# Walking a Nanobody Across a Strand-and-Loop Patch on a Tir Chaperone Protein

At the centre of this binding site, a phenylalanine lies on a strand, its greasy ring available to a partner, while glutamates sit in the loops nearby. A binder has to satisfy both kinds of surface at once. The target is a bacterial Tir chaperone family protein; such chaperones typically look after proteins that bacteria secrete into host cells. The binder is a nanobody, a single antibody domain that makes contact mainly through three loops, CDR1, CDR2 and CDR3.

Structures and outcomes alike were computed by a model that judges predicted interfaces, and nothing here was measured.

Target sequence: MVRHPEAPMENPKIAQVNNFIRQFSEQLGIPLRPVDESGFTYIARGSATLGINVFPEQNVLIFLAFIMDLPEKKQLPLFSKLLELNLLKTKDGAFAVDFTEKKIYLRALRGLEGLDYPEFVDLVRTLSEVADEWDDKLKAEFPS

Starting nanobody: EVQLVESGGGLVQAGGSLRLSCVASGITSFSLRVAWYRQPPGNERDWVATIFTDLGNYADSVKGRFTVSRDNAKNTLYLQMNSLEPEDTATYYCWDNLRDIWGQGTLVTVSS

Here is the predicted structure of the unmutated complex.
């Protein structure tokens, strides 16, 4: 009988992040989705959904959370608010506007080199908290 | 409603190039994370490439030959295919991951 010691080779960077996700799932006691073949997963906690995107060739991890649709009115006051929040409240992340899709996201980029499990969990928790706090506040202040 | 329409397929000689386009209608358009898949004749769909913002991930079989890109002003996703091989013969589909919407596909045939 022949063993398959090299059954489907997972990219080392995907494996790194999947190892973090597995550890986090064990800590939480709930199943979490692994990173798929294209480098994507998400973590849904309460009302917040944090996308996690792995780019092995660039050696980076990008977190993305949807905040709100871009409203038709009061865009200058909104953008001013977002810039202020980026300085004061978003720590490792930043709000960003996608003018093509007309959406506002919270985004963070982290290099994979030297990233360990505690840092990964801290990013997930911090970004989820910022997204959860500000999605409703921004929508209430700047309604569609 | 949101629809995805691929174009640019056709018959090409081995070693040739093609550029596929995927146009989203319905204006709210592509999510930030969009992909190309292909289905060779008689086979299942295989992942080809994914683009997230301006960053691409590629299947090993196409790395260095294919480039995925997007033109936000035109709401269009592109797949530039160079150094085509007969094994690249397939129907190519674009997929908006968030909306779980597929295009109708465009056939690429690479002849020897």
């Amino acid at each position: 009988m022949v063993r398959h010691p090299e059954a489907p080779m997972e990219n080392p960077k995907i494996a790194q992040v999947n190892n973090f996700i597995r550890q986090f799932s064990e800590q939480l006691g709930i199943p979490l989705r692994p990173v798929d073949e294209s480098g994507f997963t998400y973590i849904a906690r309460g009302s917040a959904t944090l996308g996690i995107n792995v780019f092995p060739e660039q050696n980076v991890l990008i977190f993305l959370a949807f905040i709100m649709d871009l409203p038709e009115k009061k865009q200058l006051p909104l953008f001013s608010k977002l810039l202020e929040l980026n300085l004061l409240k978003t720590k490792d992340g930043a709000f960003a506007v996608d003018f093509t899709e007309k959406k506002i996201y919270l985004r963070a980029l982290r290099g994979l080199e030297g990233l360990d499990y505690p840092e990964f969990v801290d990013l997930v928790r911090t970004l989820s908290e910022v997204a959860d706090e500000w999605d409703d506040k921004l929508k209430a202040e700047f309604p569609s | 409603e949101v629809q995805l329409v691929e174009s640019g397929g056709g018959l090409v000689q081995a070693g040739g190039s093609l550029r596929l386009s995927c146009v989203a209608s319905g204006i709210t358009s592509f999510s930030l994370r969009v992909a190309w898949y292909r289905q060779p004749p008689g086979n299942e769909r295989d992942w080809v490439a994914t683009i997230f913002t301006d960053l691409g991930n590629y299947a090993d079989s196409v790395k260095g030959r294919f480039t995925v890109s997007r033109d936000n002003a035109k709401n269009t996703l592109y797949l530039q295919m160079n150094s085509l091989e007969p094994e690249d013969t397939a129907t190519y589909y674009c997929w908006d991951n968030l909306r779980d919407i597929w295009g109708q596909g465009t056939l690429v045939t690479v002849s020897s």

Residues are numbered sequentially along each chain as shown. The central phenylalanine is the target's F55. In the starting pose, the nanobody's F52, L55 and N57, all in CDR2, rested against it. L32 in CDR1 lay on the target's L64 and Y105, and the neighbouring R33 hydrogen-bonded to S38 and covered F40. At the edges, the binder's K63 and R70 formed salt bridges with the target's E57 and E101. In CDR3, R99 sat near the target's K103, another positive charge.

Each round tried one or more mutations on the reference, meaning the best design so far.

## Round 1: T53D

T53D put an acidic side chain into CDR2, and the modelled interaction got weaker. The reference kept T53. This threonine had no steady contact with the target, and the model could not place the mutant reliably, so the contacts do not explain the loss. A residue that touches nothing can still be a poor place for a new charge.

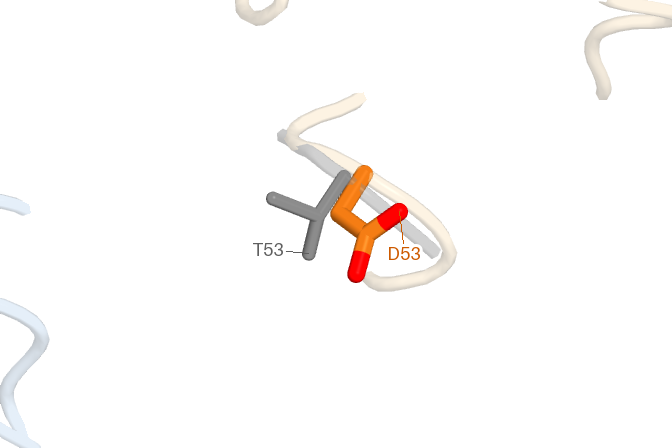
Close-up of T53D, old side chain in gray and new one in orange; no target residue, which would be blue, is close enough to be drawn. Each close-up shows one of several predicted models, with close polar atoms joined by dashes; the text follows the consensus of the predictions, so the two can differ.

## Round 2: R33T

R33T replaced a long, charged CDR1 side chain with a short, polar one. It was expected to hurt binding, and R33 stayed. In the reference, R33 hydrogen-bonded to the target's S38 and lay against F40. No dependable pose emerged for T33. A likely reason is size: threonine is too small to cover F40 as arginine did.

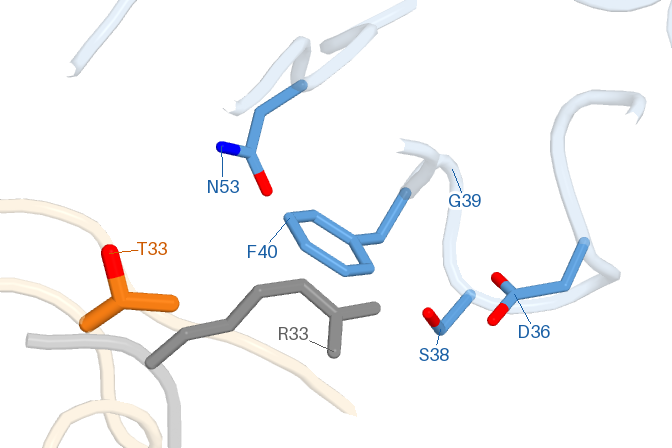
Close-up of R33T, with the target's S38, F40 and N53 among the residues drawn.

## Round 3: R33I + R99Y

R33I returned to the same CDR1 position with a greasy side chain, while R99Y swapped a CDR3 arginine for an uncharged aromatic. Together they made the modelled interaction weaker, so neither was kept. R33 had its bond to S38 and its packing on F40; R99 had only the nearby like charge of the target's K103. The mutant's pose was too uncertain to show what replaced these. Isoleucine cannot make R33's side-chain hydrogen bond, which may have contributed, but the pair was never split.

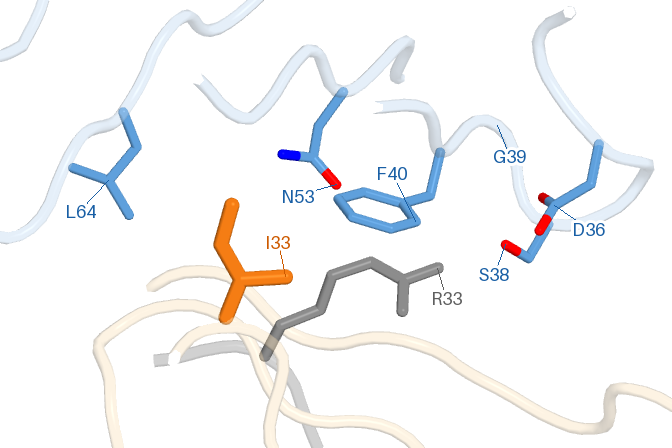
Close-up of R33I, with the target's S38, F40, N53 and L64 among the residues drawn.

## Round 4: F52Q

F52Q changed a CDR2 aromatic into a polar amide. The model expected it to hurt, and F52 remained in the reference. That ring had packed on the target's N53, F55, I62 and L64, a mostly greasy group. Q52 could not be placed with confidence. Polarity is the probable problem, since glutamine gives a greasy surface less to pack against.

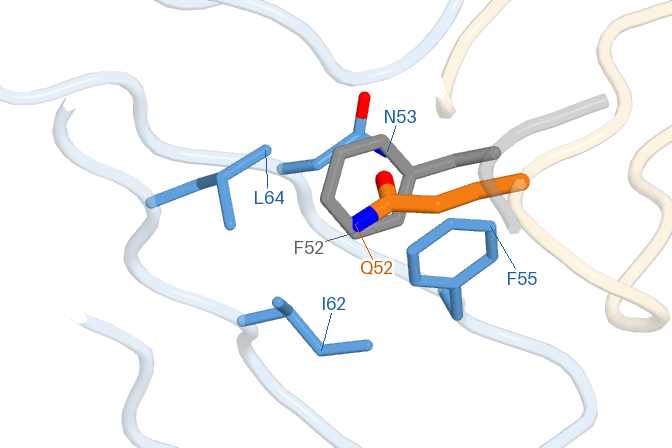
Close-up of F52Q beside the target's N53, F55, I62 and L64.

## Round 5: S29D + L32T

Both mutations fell in CDR1: S29D added a negative charge, and L32T traded a greasy side chain for a smaller, more polar one. The modelled interaction weakened, and the reference was unchanged. S29 had only grazed the target's T100 and E101, whereas L32 packed on L64 and Y105. The new arrangement was not predicted clearly. Losing L32's greasy surface may have mattered, although S29D could share the blame.

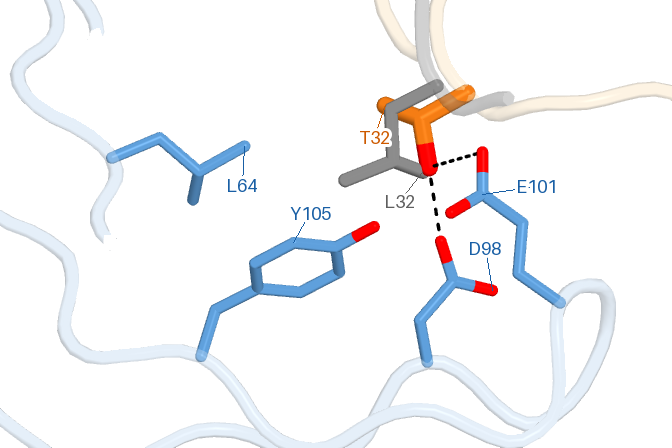
Close-up of L32T, with the target's L64, D98, E101 and Y105.

## Round 6: R99K

R99K exchanged one positively charged CDR3 residue for another. The modelled interaction became much stronger, and K99 was carried forward. R99 had sat close to the target's K103, like charge near like charge. K99 instead formed a salt bridge with E101. Pairing with an opposite charge probably accounts for the gain. Both side chains are positive, so what changed was the partner, not the charge.

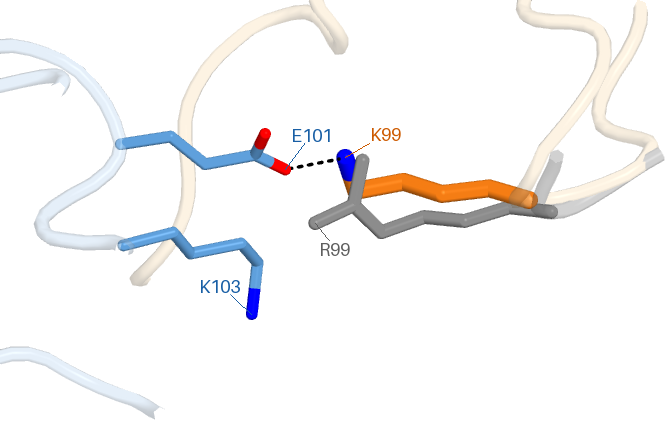
Close-up of R99K between the target's E101 and K103.

## Round 7: F52L

F52L kept CDR2 position 52 greasy but removed the aromatic ring. This was expected to help, and L52 joined K99 in the reference. The new side chain still packed on the target's N53, F55 and I62, giving up only L64. Nearby, the binder's L32 gained contact with D98, and its L55 with I62. Leucine's smaller size may have let these neighbours settle better.

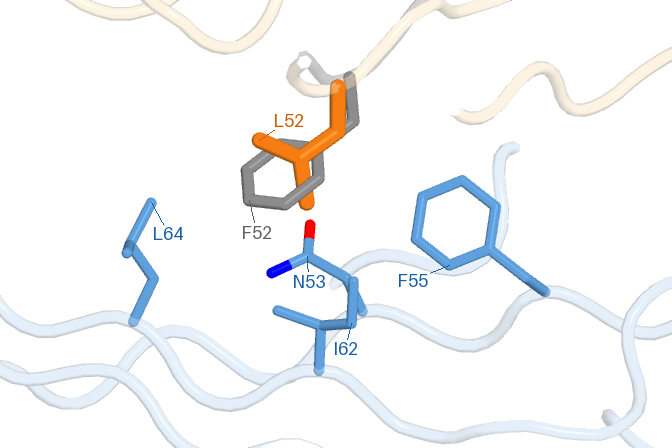
Close-up of F52L beside the target's N53, F55, I62 and L64.

## Round 8: N57A

N57A cut a CDR2 asparagine back to a small methyl side chain. The modelled interaction was essentially unchanged, and the reference kept N57. The asparagine's side chain had hydrogen-bonded to the backbone of the target's S38 and V54 and packed on F55. A57 kept only the packing, while the binder's L32 picked up contact with L64. The hydrogen bonds therefore appear to have added little overall, perhaps because this exchange offset their loss.

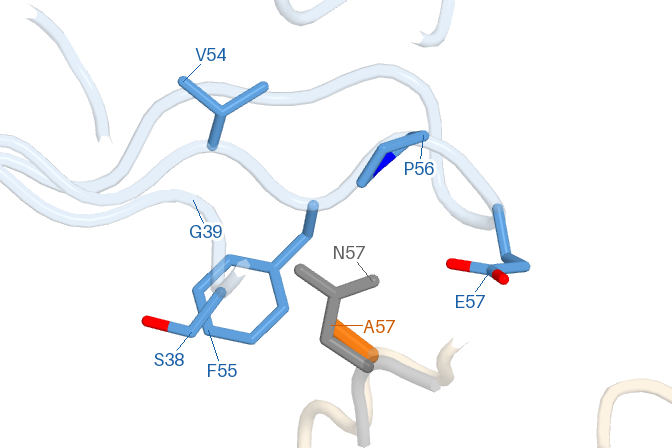
Close-up of N57A, with the target's S38, V54 and F55 among the residues drawn.

## Round 9: S29R

S29R placed a long, positive side chain in CDR1, near the target's E101. The model saw no real difference, so S29 stayed. Serine had only brushed T100 and E101; arginine packed on both, and the binder's L32 also reached L64. Opposite charges nearby might sound promising, but no salt bridge was predicted, which may be why the extra contact brought no gain.

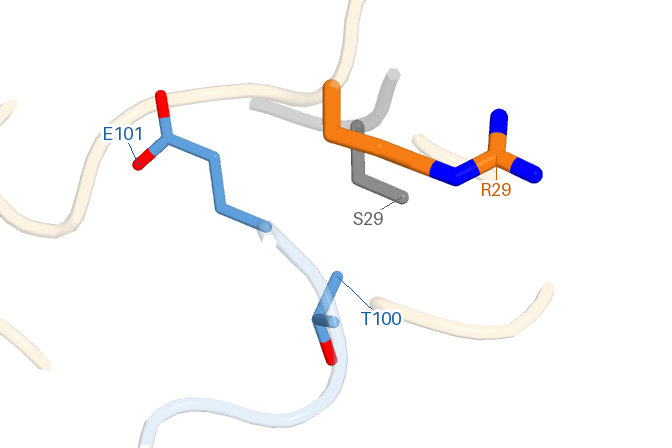
Close-up of S29R beside the target's T100 and E101.

## Round 10: S31N + L55F + N57Y + N97S

This round altered all three loops: S31N in CDR1, L55F and N57Y in CDR2, and N97S in CDR3. The modelled interaction became far weaker, and none of the four was kept. Yet contact grew in CDR2. The binder's new F55 held the target's F55, Q58 and I62 and added V60 and L109, while Y57 spread over I14, S38, G39, F55 and P56.

Elsewhere there were losses. S31's hydrogen bond to E101 became simple packing, N57's backbone-directed bonds went, N97 lost its light touch on F40, and the framework residue N72 left T100. The contacts do not settle which change did the damage, but they show that more contact need not mean a better prediction.

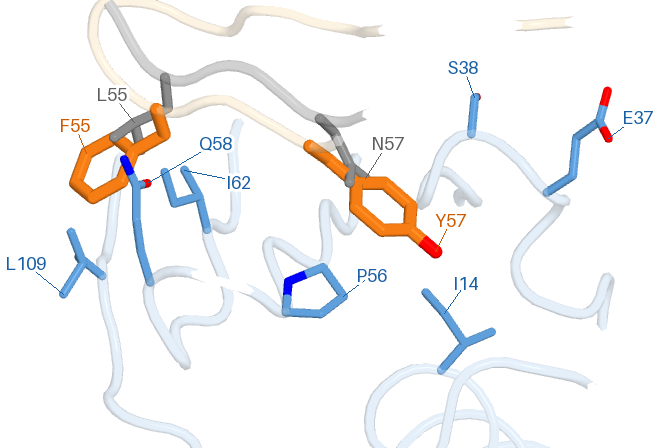
Close-up of N57Y and L55F, with the target's I14, S38, I62 and L109 among the residues drawn.

## Round 11: R33Y + L52K + G56D + N57D

R33Y changed CDR1, while L52K, G56D and N57D brought three charges into CDR2. Together they were expected to hurt badly, and the reference stood. R33 had been bonding to the target's S38 and N53 and packing on F40; L52 had covered N53, F55 and I62; N57 had held the backbone of S38 and V54; G56 had barely met F55 and Q58. The variant had no reliable pose. Charged lysine suits the greasy ground under L52 poorly, a plausible contributor, but the four effects cannot be separated.

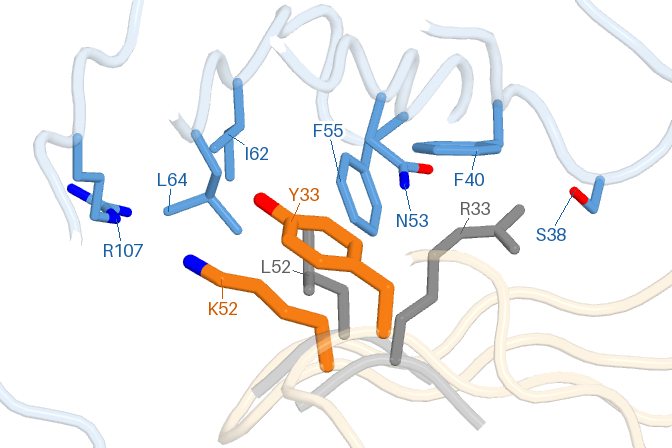
Close-up of L52K and R33Y, with the target's S38, F40, F55 and I62 among the residues drawn.

## Round 12: G56T + L98I

G56T gave a CDR2 glycine a side chain, and L98I swapped one greasy CDR3 residue for its isomer. The modelled interaction got stronger, and both mutations entered the reference. The backbone of T56 now hydrogen-bonded to the target's Q58, where G56 had made only light contact. I98, like L98, just grazed Y105. The binder's L32 gained L64, while N57 lost its bond to the backbone of V54 but kept the one to S38. The new bond at position 56 may have helped, though the two mutations were not tested apart.

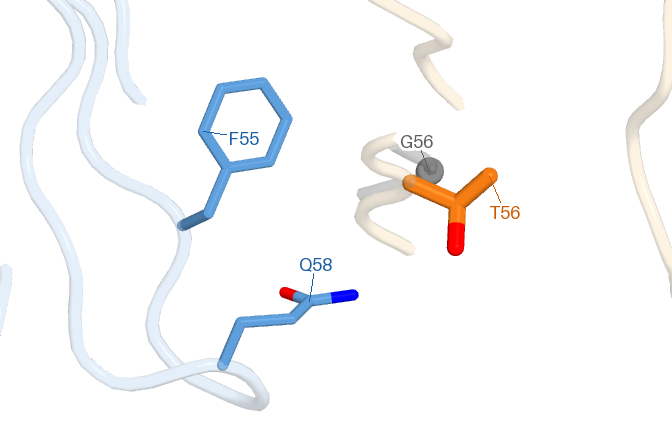
Close-up of G56T beside the target's F55 and Q58.

## Round 13: L52I + L55F

L52I and L55F kept two CDR2 positions greasy while changing their shapes. The result was a weaker modelled interaction, and both leucines stayed. I52 held the target's N53 and F55 but lost I62. The binder's F55 again added V60 and L109 to its contacts, and I98 now packed on Y105. With gains outnumbering losses, the contacts do not explain the outcome, nor do they show which mutation was responsible.

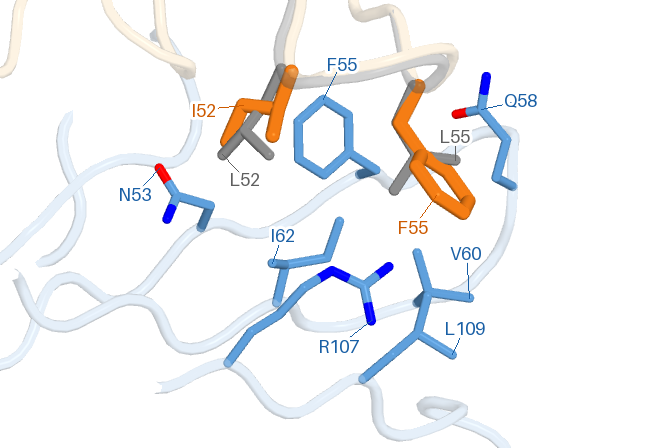
Close-up of L55F and L52I, with the target's N53, F55, I62 and L109 among the residues drawn.

## Round 14: S29P + R33Q + L52S + L55P

S29P and R33Q changed CDR1; L52S and L55P changed CDR2. The modelled interaction was much weaker, and the reference did not move. It had S29 bonded to the backbone of the target's T100, R33 bonded to S38 and N53 while packing on F40, and L52 and L55 sharing F55 and I62. No replacement contacts could be read with confidence. Putting polar serine where L52 met greasy residues probably did not help, but no single mutation can be singled out.

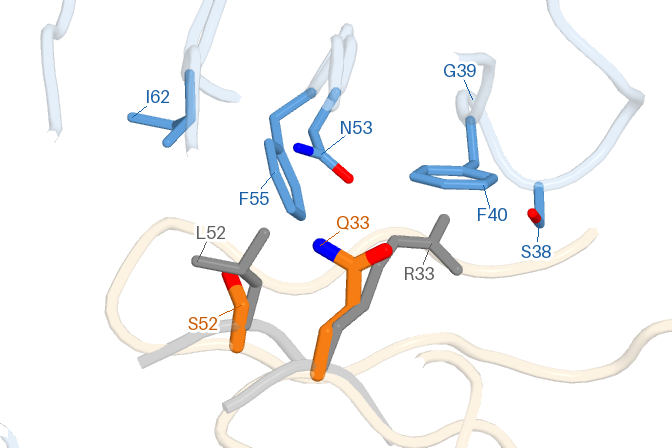
Close-up of R33Q and L52S, laid onto the earlier design's pose, with the target's S38, F40, F55 and I62 among the residues drawn.

## Round 15: T28N + L52Y + L55W + K99E

T28N made a modest polar swap in CDR1, L52Y and L55W brought large aromatics into CDR2, and K99E reversed a charge in CDR3. The combination was expected to hurt severely, and all four were dropped. T28 had scarcely met the target's E101, the two leucines had covered F55 and I62, and K99 had held its salt bridge with E101. The variant's pose was unclear. A glutamate facing E101 would set two negative charges against each other, a likely contributor among several possible ones.

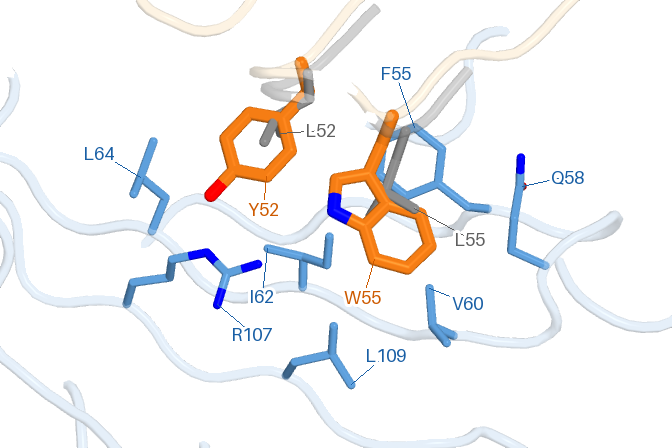
Close-up of L55W and L52Y, with the target's F55, V60, I62 and L109 among the residues drawn.

## Round 16: F30L + L32I + R33W + N57S

F30L, L32I and R33W reshaped CDR1, and N57S shortened a CDR2 side chain. The modelled interaction got stronger, and all four were carried forward. W33 gave up arginine's hydrogen bonds but packed on the target's F40, G51, N53 and L64. I32 kept L32's contacts with L64, D98 and Y105, L30 still only skimmed E101, and S57 stayed on F55 without N57's hydrogen bond. I98 also packed on Y105.

There were costs: S29 and S31 lost their hydrogen bonds to T100 and E101, L52 let go of N53, and the binder's D96 came near E101, another negative charge. Tryptophan's broad aromatic surface may have outweighed them, though the group was not tested piece by piece.

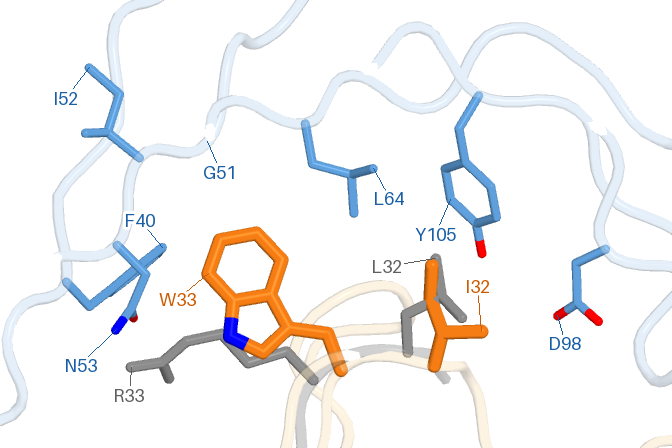
Close-up of R33W and L32I, with the target's F40, N53, L64 and Y105 among the residues drawn.

## Round 17: I32L

I32L reversed one of the CDR1 mutations just adopted. The modelled interaction held level, so I32 stayed. L32 kept the target's D98 and Y105 but not L64. Both side chains are greasy and alike in size, which probably explains why the swap mattered so little.

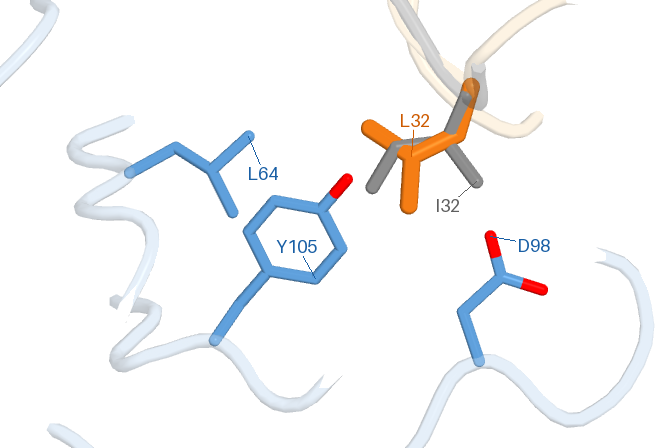
Close-up of I32L beside the target's L64, D98 and Y105.

## The design that came out ahead

The best design was the reference from round 16. It carries F30L, L32I, R33W, F52L, G56T, N57S, L98I and R99K, and its modelled interaction is far stronger than the starting nanobody's.

Final nanobody: EVQLVESGGGLVQAGGSLRLSCVASGITSLSIWVAWYRQPPGNERDWVATILTDLTSYADSVKGRFTVSRDNAKNTLYLQMNSLEPEDTATYYCWDNIKDIWGQGTLVTVSS

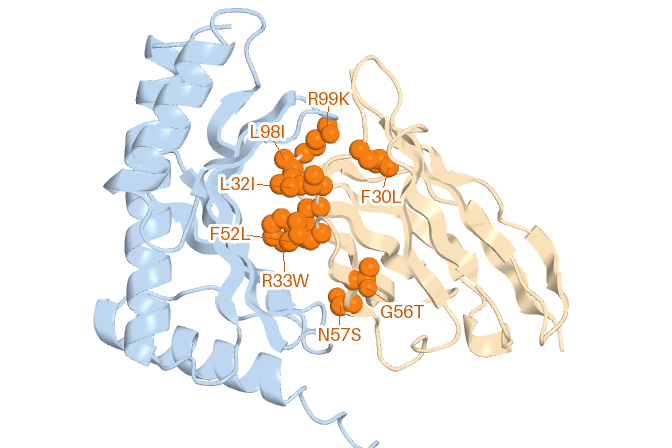
The whole final complex, target in pale blue and nanobody in pale orange, with side chains that differ from the start shown as orange spheres.

## What this target wants from a binder

The predictions favor a greasy centre with well-placed charges around it. At binder position 52, leucine is the best supported choice: it improved on phenylalanine when tested alone, while glutamine alone was worse. L55 belongs to the same patch, over the target's F55, Q58, V60 and I62. Every replacement there came with other mutations and lost, so keeping leucine is sensible but not proven necessary.

Position 32 needs a greasy side chain for L64 and Y105, and isoleucine and leucine served about equally well. At position 33, tryptophan covers F40 and its neighbours in the final design, though its benefit was seen only within a group; threonine alone was worse than arginine.

For charge, the clearest lesson is K99, which pairs with the target's E101 and brought a large predicted gain alone. K63 likewise pairs with E57. Acidic residues facing these glutamates look unwise, and D96 near E101 remains a possible weak spot.

Position 57 is forgiving: alanine matched asparagine, and serine sits in the final design. T56 offers a backbone hydrogen bond to Q58, but its value was not separated from that of L98I. The predictions advise against an acidic residue at position 53, and against polar or charged residues at position 52. They also caution against chasing contact for its own sake, since larger side chains in CDR2 often touched more of the target without improving the prediction.